Scientist: A lone phenylalanine sits among the aliphatic, polar and charged side chains of this helical site on bS20, a bacterial small ribosomal subunit protein.

The target is: MPNIKSAIKRVQITRKRTLRNASLKSMLRTSIKKFHVTLQSGNLEAAERQLREAIRRIDKSVTKGILHRNAAARKKSRLTRKFQAAVKEQQTQQTA

The starting nanobody is: EVQLVESGGGLVQAGGSLRLSCVASGITISDSFHAWYRQPPGNERDWVATILLDLPDYADSVKGRFTVSRDNAKNTLYLQMNSLEPEDTATYYCWDFSHRIWGQGTLVTVSS

Folding the sequences together gives this model.
């Protein structure tokens, strides 16, 4: 007969990891949303700090096996391009 | 005083390479969002490349040919330009987000 204690332990470990991964995904989504909201408000200084935070959380998601490296690179590039577009737009409106 | 000083521009034949430098003073270059822009003769200033947290990004027109990098020990931002084309002719500017400042620019002329 299989070892029932080992099977119970594996289920408990899997459940704990599932809850942690869901929390990490939720925090990542929240950090990205904060960046977009702040960027749309025009506060580029705060948006830049929130972009850095979102990038750190994306990298953590790769380390935890939640995101593949290629998906993470795409997410970071899209966020960085959006920030840079907002900065370019503000510079155009501030021509000397 | 915060300053950005570009150098390394010049005349080069099509297919050639140049490496531009942007030396920062009064700021630490690793703490800020930096970009390269260029202004072709008679045109508006266009975005070329960005670097944030060692993550580079490029305009589609230069992707694969240009590489942005940073040397924190020298407080210097670089733009390596390969396979240059006549349409790359422009004054190239370094820009710092935190202080909203530009360098003086360095002229790159690519002849056919």
């Amino acid at each position: 007969m299989p070892n029932i204690k080992s099977a119970i332990k594996r289920v408990q470990i899997t459940r704990k990891r599932t809850l942690r991964n869901a929390s990490l995904k939720s925090m990542l989504r929240t950090s990205i949303k904060k960046f977009h909201v702040t960027l749309q408000s025009g506060n580029l200084e705060a948006a830049e700090r929130q972009l850095r935070e979102a990038i750190r959380r994306i990298d953590k998601s790769v380390t935890k096996g939640i995101l593949h490296r290629n998906a993470a690179a795409r997410k970071k590039s899209r966020l960085t391009r959006k920030f840079q577009a907002a900065v370019k737009e503000q510079q155009t409106q501030q021509t000397a | 005083e915060v300053q950005l000083v570009e150098s390394g521009g010049g005349l080069v034949q099509a297919g050639g390479s140049l490496r531009l430098s942007c030396v920062a003073s009064g700021i630490t270059i690793s703490d800020s969002f930096h970009a390269w822009y260029r202004q072709p003769p008679g045109n508006e200033r266009d975005w070329v490349a960005t670097i944030l947290l060692d993550l580079p990004d490029y305009a589609d027109s230069v992707k694969g040919r240009f590489t942005v990098s940073r040397d924190n020990a020298k407080n210097t931002l670089y733009l390596q330009m390969n396979s240059l084309e006549p349409e790359d002719t422009a004054t190239y500017y370094c820009w710092d987000f935190s202080h909203r400042i530009w360098g003086q620019g360095t002229l790159v002329t690519v002849s056919s």

How do they meet?

Colleague: All structures and outcomes here are computed, with effects inferred by comparing predicted interfaces rather than measured. Numbering runs sequentially along each chain, not by an antibody scheme. That phenylalanine, target Phe83, touches the nanobody's Phe33 in CDR1 and Phe97 in CDR3, while CDR2 leucines lie against target Leu51 and Ile55.

Scientist: True or false: mutating the nanobody with Leu52Asn, Asp57Gly and Phe97Tyr would boost predicted affinity.

Colleague: False; predicted affinity drops, and no reliable pose emerges. Leu52 loses the hydrophobic side chain that meets target Leu51, Asp57 loses the charge that pairs with target Arg81, and Phe97 gains a hydroxyl in a partly greasy patch. Any could contribute.

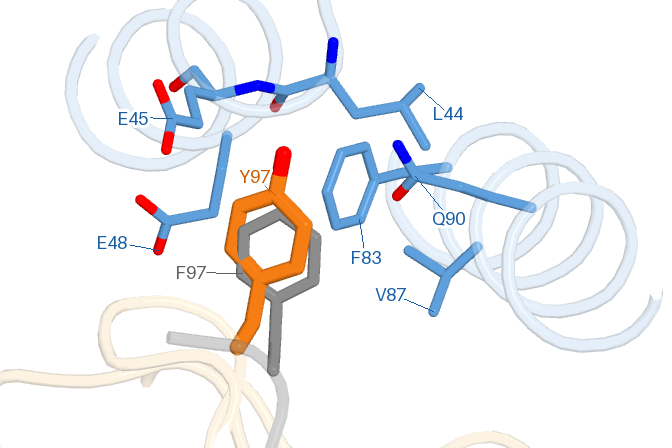
Phe97Tyr near target Leu44, Phe83 and Val87, with the old side chain gray, the new orange and target residues blue. Each close-up shows one of several predicted models, with close polar atoms joined by dashes; only those that persist from model to model count as bonds in the text.

Scientist: Do Ser32Gly and Phe33Tyr improve binding, or are they a liability?

Colleague: They improve predicted binding, making this variant the running best. The CDR1 ring keeps target Phe83 and trades Gln84 for Glu48, a polar neighbour that may suit tyrosine. Gly32 only grazes the target, but the credit can't be divided.

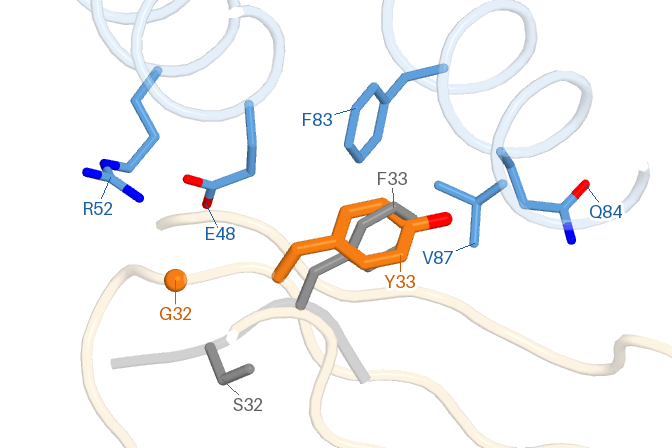
Phe33Tyr and Ser32Gly beside target Glu48, Arg52 and Phe83.

Scientist: Where does Tyr33His with Phe97Leu and Arg100Thr stand relative to the running best?

Colleague: Far behind in the prediction, with no dependable placement. Both side chains against target Phe83 shrink, and threonine cannot reproduce Arg100's salt bridge to target Glu45.

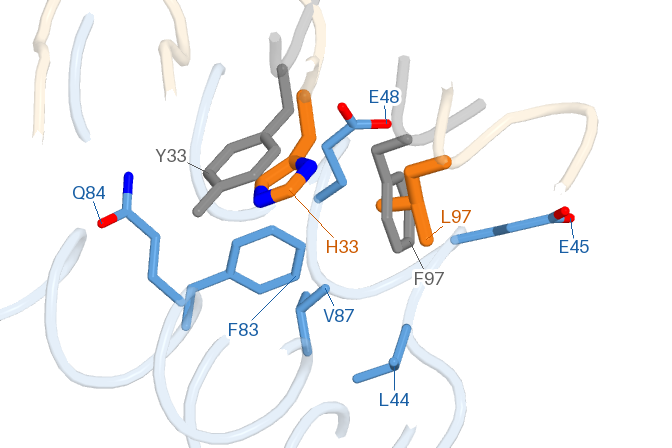
Phe97Leu and Tyr33His around target Glu48, Phe83 and Val87.

Scientist: Would I regret ordering Tyr33Lys with Leu52Val?

Colleague: Probably; predicted binding is much worse and the pose uncertain. Lysine offers target Phe83 no ring, and valine may fall short of target Leu51 and Arg52, which Leu52 reaches.

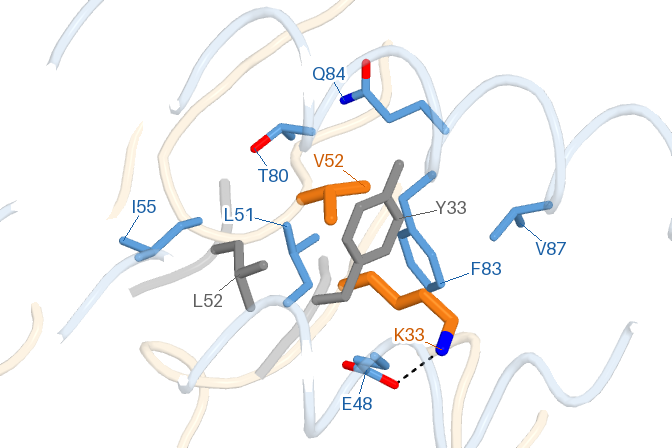
Tyr33Lys and Leu52Val near target Glu48, Leu51 and Phe83.

Scientist: State whether Ser30Gly with Leu55Phe is favourable or unfavourable.

Colleague: Strongly favourable in the prediction, so both carry forward. Position 30 has no lasting contact either way. In CDR2, Leu55 touches target Ile55 and Lys76; Phe55 instead lies along Lys76, Ser77 and Thr80, with a backbone hydrogen bond to Gln84. The pose shifts, moving binder Leu52 onto target Thr80, Phe83 and Gln84. The broader ring plausibly helps, though it isn't tested alone.

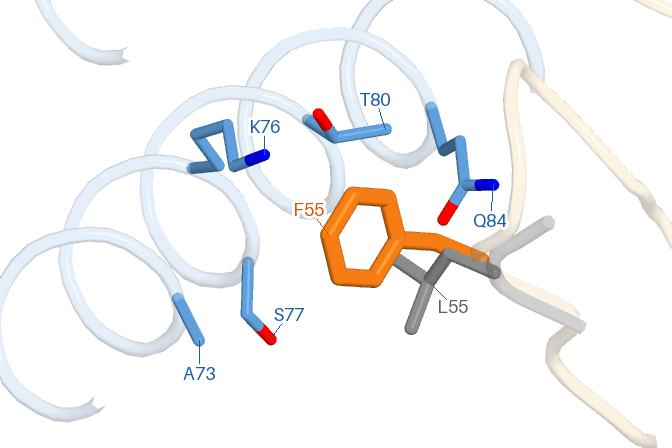
Leu55Phe near target Lys76, Ser77 and Thr80, with the old binder overlaid on the new pose.

Scientist: Up, down or flat: how do Leu53Thr and Phe55Ile affect binding?

Colleague: Down, as modelled. Thr53 keeps target Ile55 and adds Arg52, but the isoleucine at binder position 55 gives up target Ser77, Thr80 and the Gln84 hydrogen bond. A branched chain may cover this stretch less well than a ring.

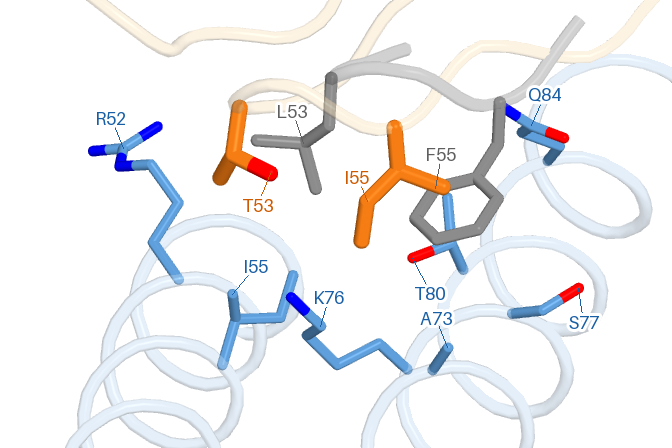
Phe55Ile and Leu53Thr beside target Arg52, Ile55, Lys76 and Thr80.

Scientist: True or false: Gly32Pro, Tyr33Ser and Ile51Thr would boost affinity.

Colleague: False; predicted affinity falls sharply, without a trustworthy pose. Serine removes the ring now resting on target Phe83, Gln84 and Val87. Binder positions 32 and 51 scarcely reach the target, though proline could distort CDR1.

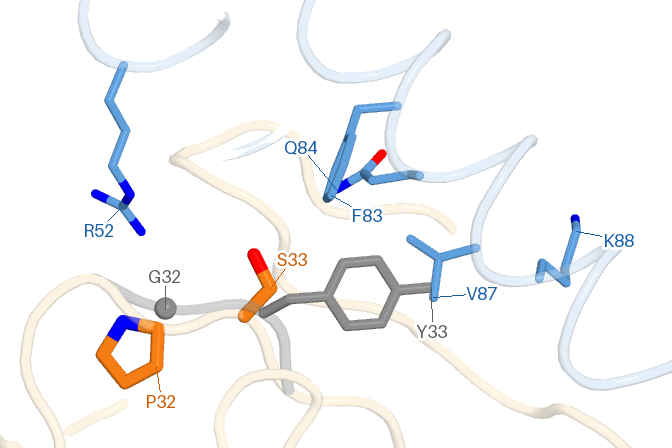
Tyr33Ser and Gly32Pro near target Arg52, Phe83 and Val87, with the variant overlaid on the earlier pose.

Scientist: Are Leu52Ile and Phe55Gly an improvement or a liability?

Colleague: A large predicted liability, leaving the placement unresolved. Glycine strips away the ring lying along target Lys76, Ser77 and Thr80. Isoleucine is a milder change, reshaping the side chain against target Phe83, but this variant can't separate them.

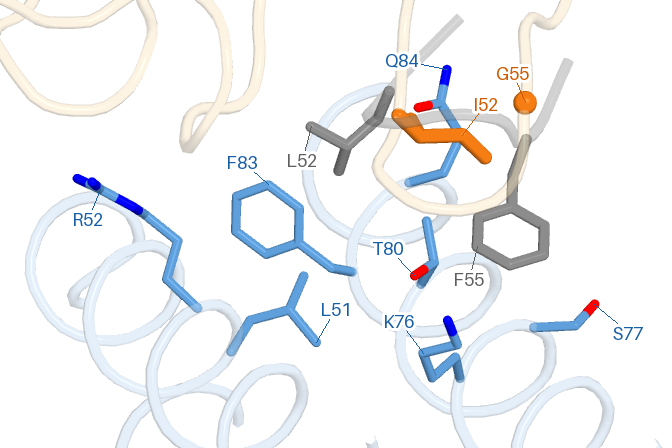
Leu52Ile and Phe55Gly near target Lys76, Thr80 and Phe83.

Scientist: Where do Asp31Glu and Gly32Arg leave us?

Colleague: About level in the prediction, so the running best stays. The pose shifts, and the binder's acid swaps target Arg52 for Arg56. Arg32 forms a salt bridge with target Glu48 but approaches the like-charged Arg52, so gains and costs may cancel.

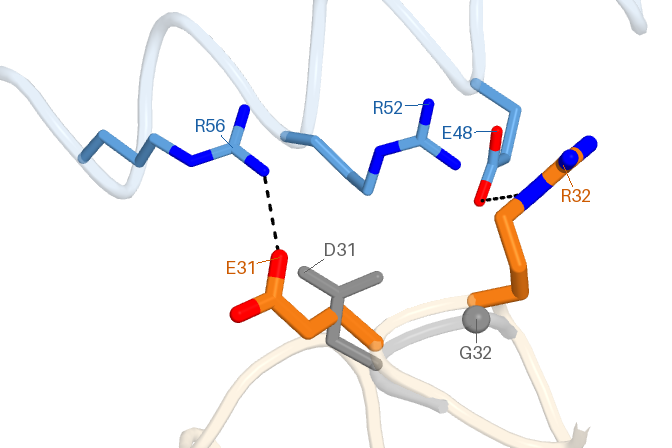
Asp31Glu and Gly32Arg near target Glu48, Arg52 and Arg56, with the old binder overlaid on the new pose.

Scientist: Would I regret ordering Leu52Ile, Leu53Ala and Asp54Ser?

Colleague: No, predicted binding improves, and this becomes the running best. In a shifted pose, Ile52 settles against target Glu48, Leu51, Arg52 and Ile55, and little Ala53 still reaches Ile55. Ser54 hydrogen-bonds to target Asp59, which the old aspartate might have repelled. Leu52Ile is evidently acceptable here, suggesting that Phe55Gly was the earlier problem.

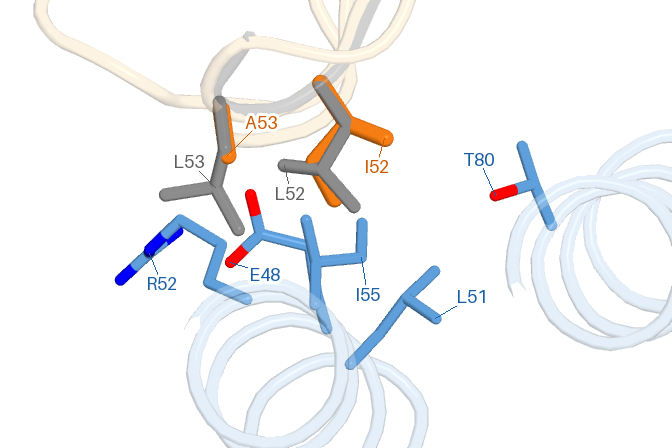
Leu52Ile and Leu53Ala near target Leu51, Arg52 and Ile55, with the old binder overlaid on the new pose.

Scientist: Favourable or unfavourable: Gly32Ser, Tyr33Ile and Tyr58Phe?

Colleague: Very unfavourable as computed, with no credible pose. Tyr58 bonds to target Arg81 through backbone, which phenylalanine could preserve, and Ser32 restores the starting residue. I suspect the loss of Tyr33's ring against target Glu48, Phe83 and Gln84.

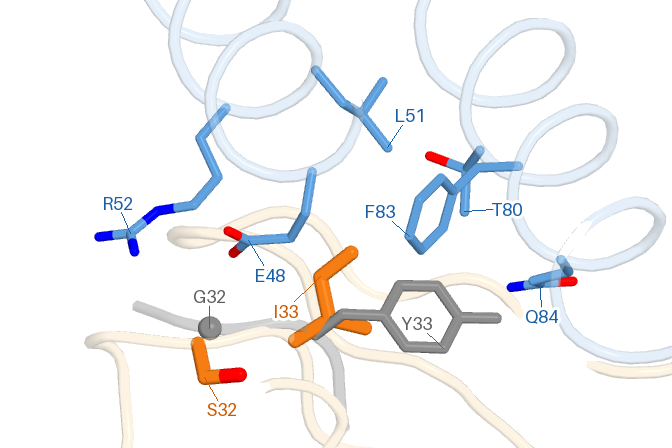
Tyr33Ile and Gly32Ser beside target Glu48, Arg52 and Phe83.

Scientist: Up, down or flat for Phe97Ala with Arg100Lys?

Colleague: Far down in the prediction. Phe97 spans target Leu44, Glu45, Glu48, Phe83 and Val87, whereas alanine reaches only Phe83. Lys100 stays positive but merely rests on target Leu44, losing arginine's Glu45 salt bridge and Gln90 hydrogen bond.

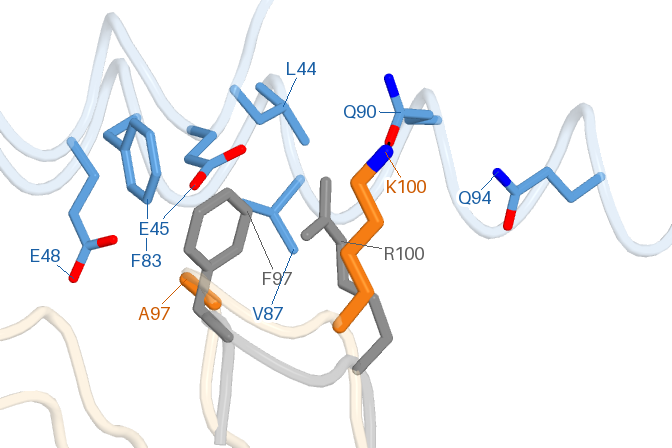
Phe97Ala and Arg100Lys near target Leu44, Glu45, Phe83 and Gln90.

Scientist: True or false: Tyr33Asp, Thr50Ser and Phe97Leu would boost affinity.

Colleague: False; expected affinity drops steeply. Asp33 pairs with target Arg52, but leaves Phe83 and sits near the like-charged Glu48. Leu97 loses target Leu44, Glu45 and Val87, while position 50 remains peripheral. The new salt bridge apparently can't make up for the lost packing.

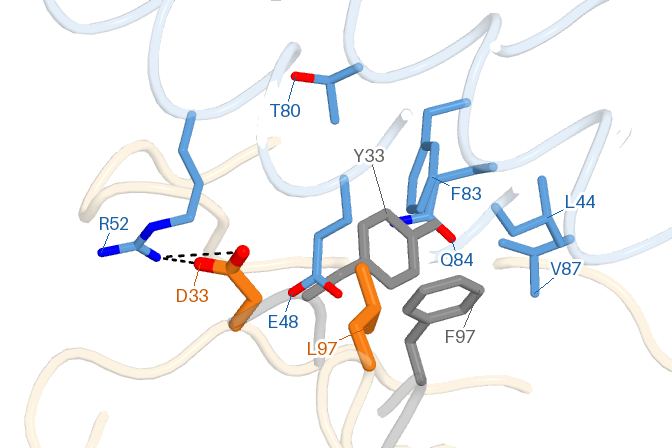
Phe97Leu and Tyr33Asp around target Glu48, Arg52 and Phe83.

Scientist: Do Gly32Glu and Phe97Tyr help, or are they a liability?

Colleague: They're a predicted liability. Glu32 only brushes the target, as glycine does, and Tyr97 keeps phenylalanine's partners except target Glu45. The contacts don't explain much here.

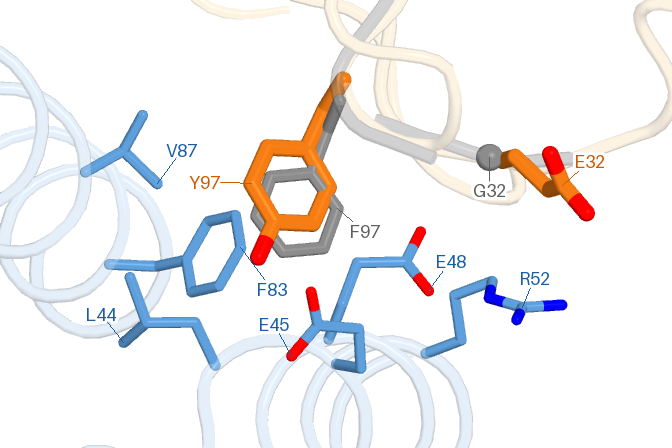
Phe97Tyr and Gly32Glu near target Glu45, Glu48, Arg52 and Phe83.

Scientist: Where does the variant with Asp31Asn, Tyr33Asn and Arg100Gly stand?

Colleague: Far behind as modelled, with no convincing pose. Asp31 hardly contacts the target by now, so the likelier costs are Tyr33's packing on target Phe83 and Arg100's bonds to target Glu45 and Gln90.

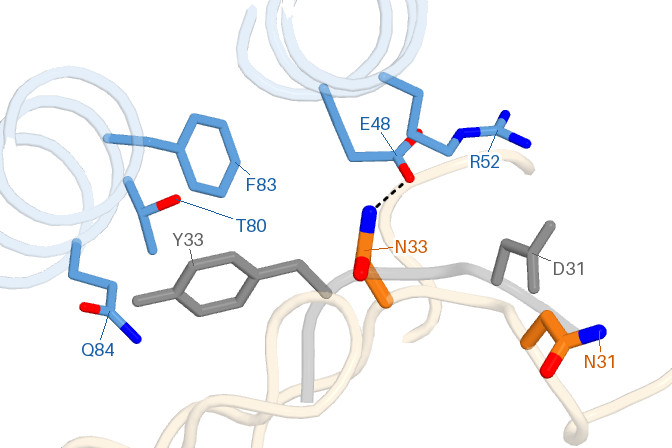
Tyr33Asn and Asp31Asn beside target Glu48, Arg52 and Phe83.

Scientist: Would I regret ordering Ile52Lys with Phe97Leu?

Colleague: Probably; predicted binding is much weaker. The pose shifts, and Lys52 pairs with target Glu48 but leaves Ile55 and brings positive charge near Arg52. Leu97 keeps most of the ring's partners, though perhaps less snugly.

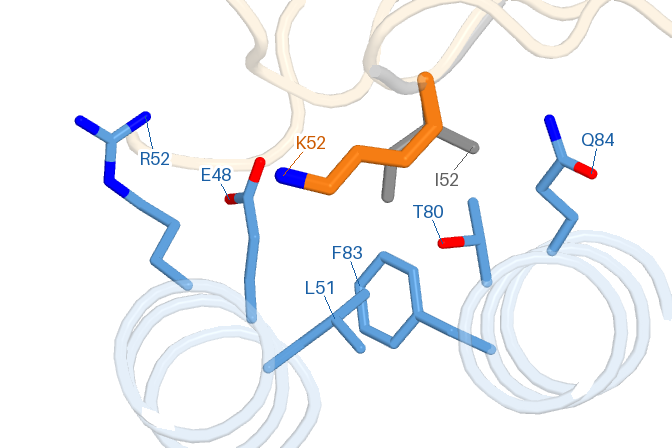
Ile52Lys near target Glu48, Leu51 and Arg52, with the old binder overlaid on the new pose.

Scientist: State whether Asp57Glu, Tyr58Leu and Phe97Tyr are favourable or unfavourable.

Colleague: Unfavourable, by prediction. Glu57 preserves the bonds to target Ser77 and Arg81, but Leu58 loses the backbone hydrogen bond to Arg81. Tyr97 exchanges packing on target Glu45 for a hydrogen bond to its backbone, which brings no overall gain in this combination.

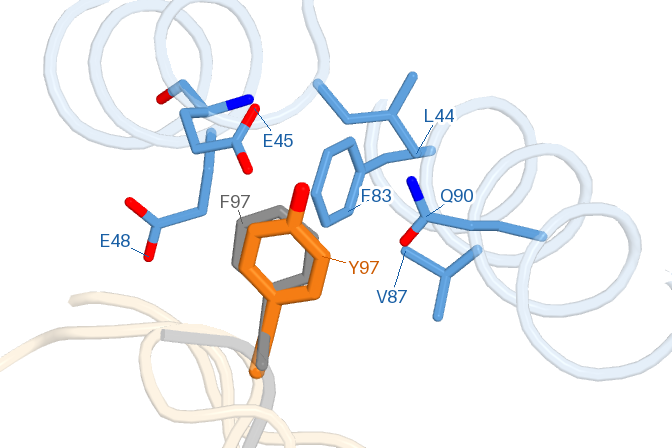
Phe97Tyr among target Leu44, Glu45, Phe83 and Val87.

Scientist: Which design comes out best overall?

Colleague: The one combining Ser30Gly, Ser32Gly, Phe33Tyr, Leu52Ile, Leu53Ala, Asp54Ser and Leu55Phe. It is predicted to bind far better than the start, with a confidently modelled interface.

Its sequence is: EVQLVESGGGLVQAGGSLRLSCVASGITIGDGYHAWYRQPPGNERDWVATIIASFPDYADSVKGRFTVSRDNAKNTLYLQMNSLEPEDTATYYCWDFSHRIWGQGTLVTVSS

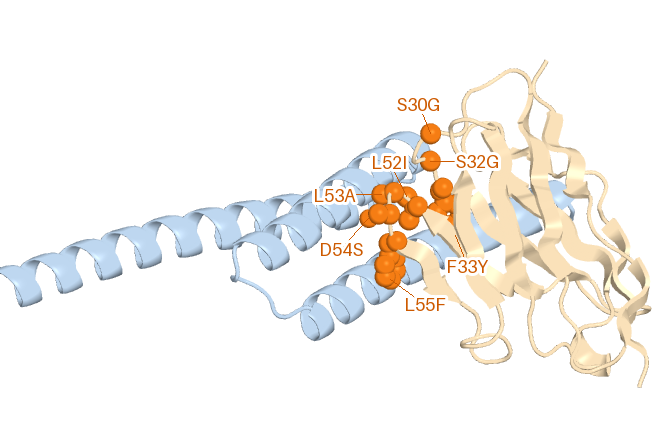
The final complex, target pale blue and binder pale orange, with side chains that differ from the start as orange spheres.

Scientist: So what does this target want from a binder?

Colleague: The predictions favor aromatic rings: Tyr33 and Phe97 around target Phe83, and Phe55 along target Lys76, Ser77 and Thr80. Binder position 52 suits an aliphatic side chain against target Leu51 and Ile55, with small Ala53 and Ser54 following it, the serine bonding to target Asp59. The favored design also keeps Arg100 opposite target Glu45, Asp57 and Tyr58 at target Arg81, and Trp95 on target Val87 and Gln91.

They argue against replacing those rings with smaller or charged side chains, putting tyrosine at 97, or trading packing at 33 or 52 for a salt bridge. Since mutations always come in groups, each single-position preference remains an inference.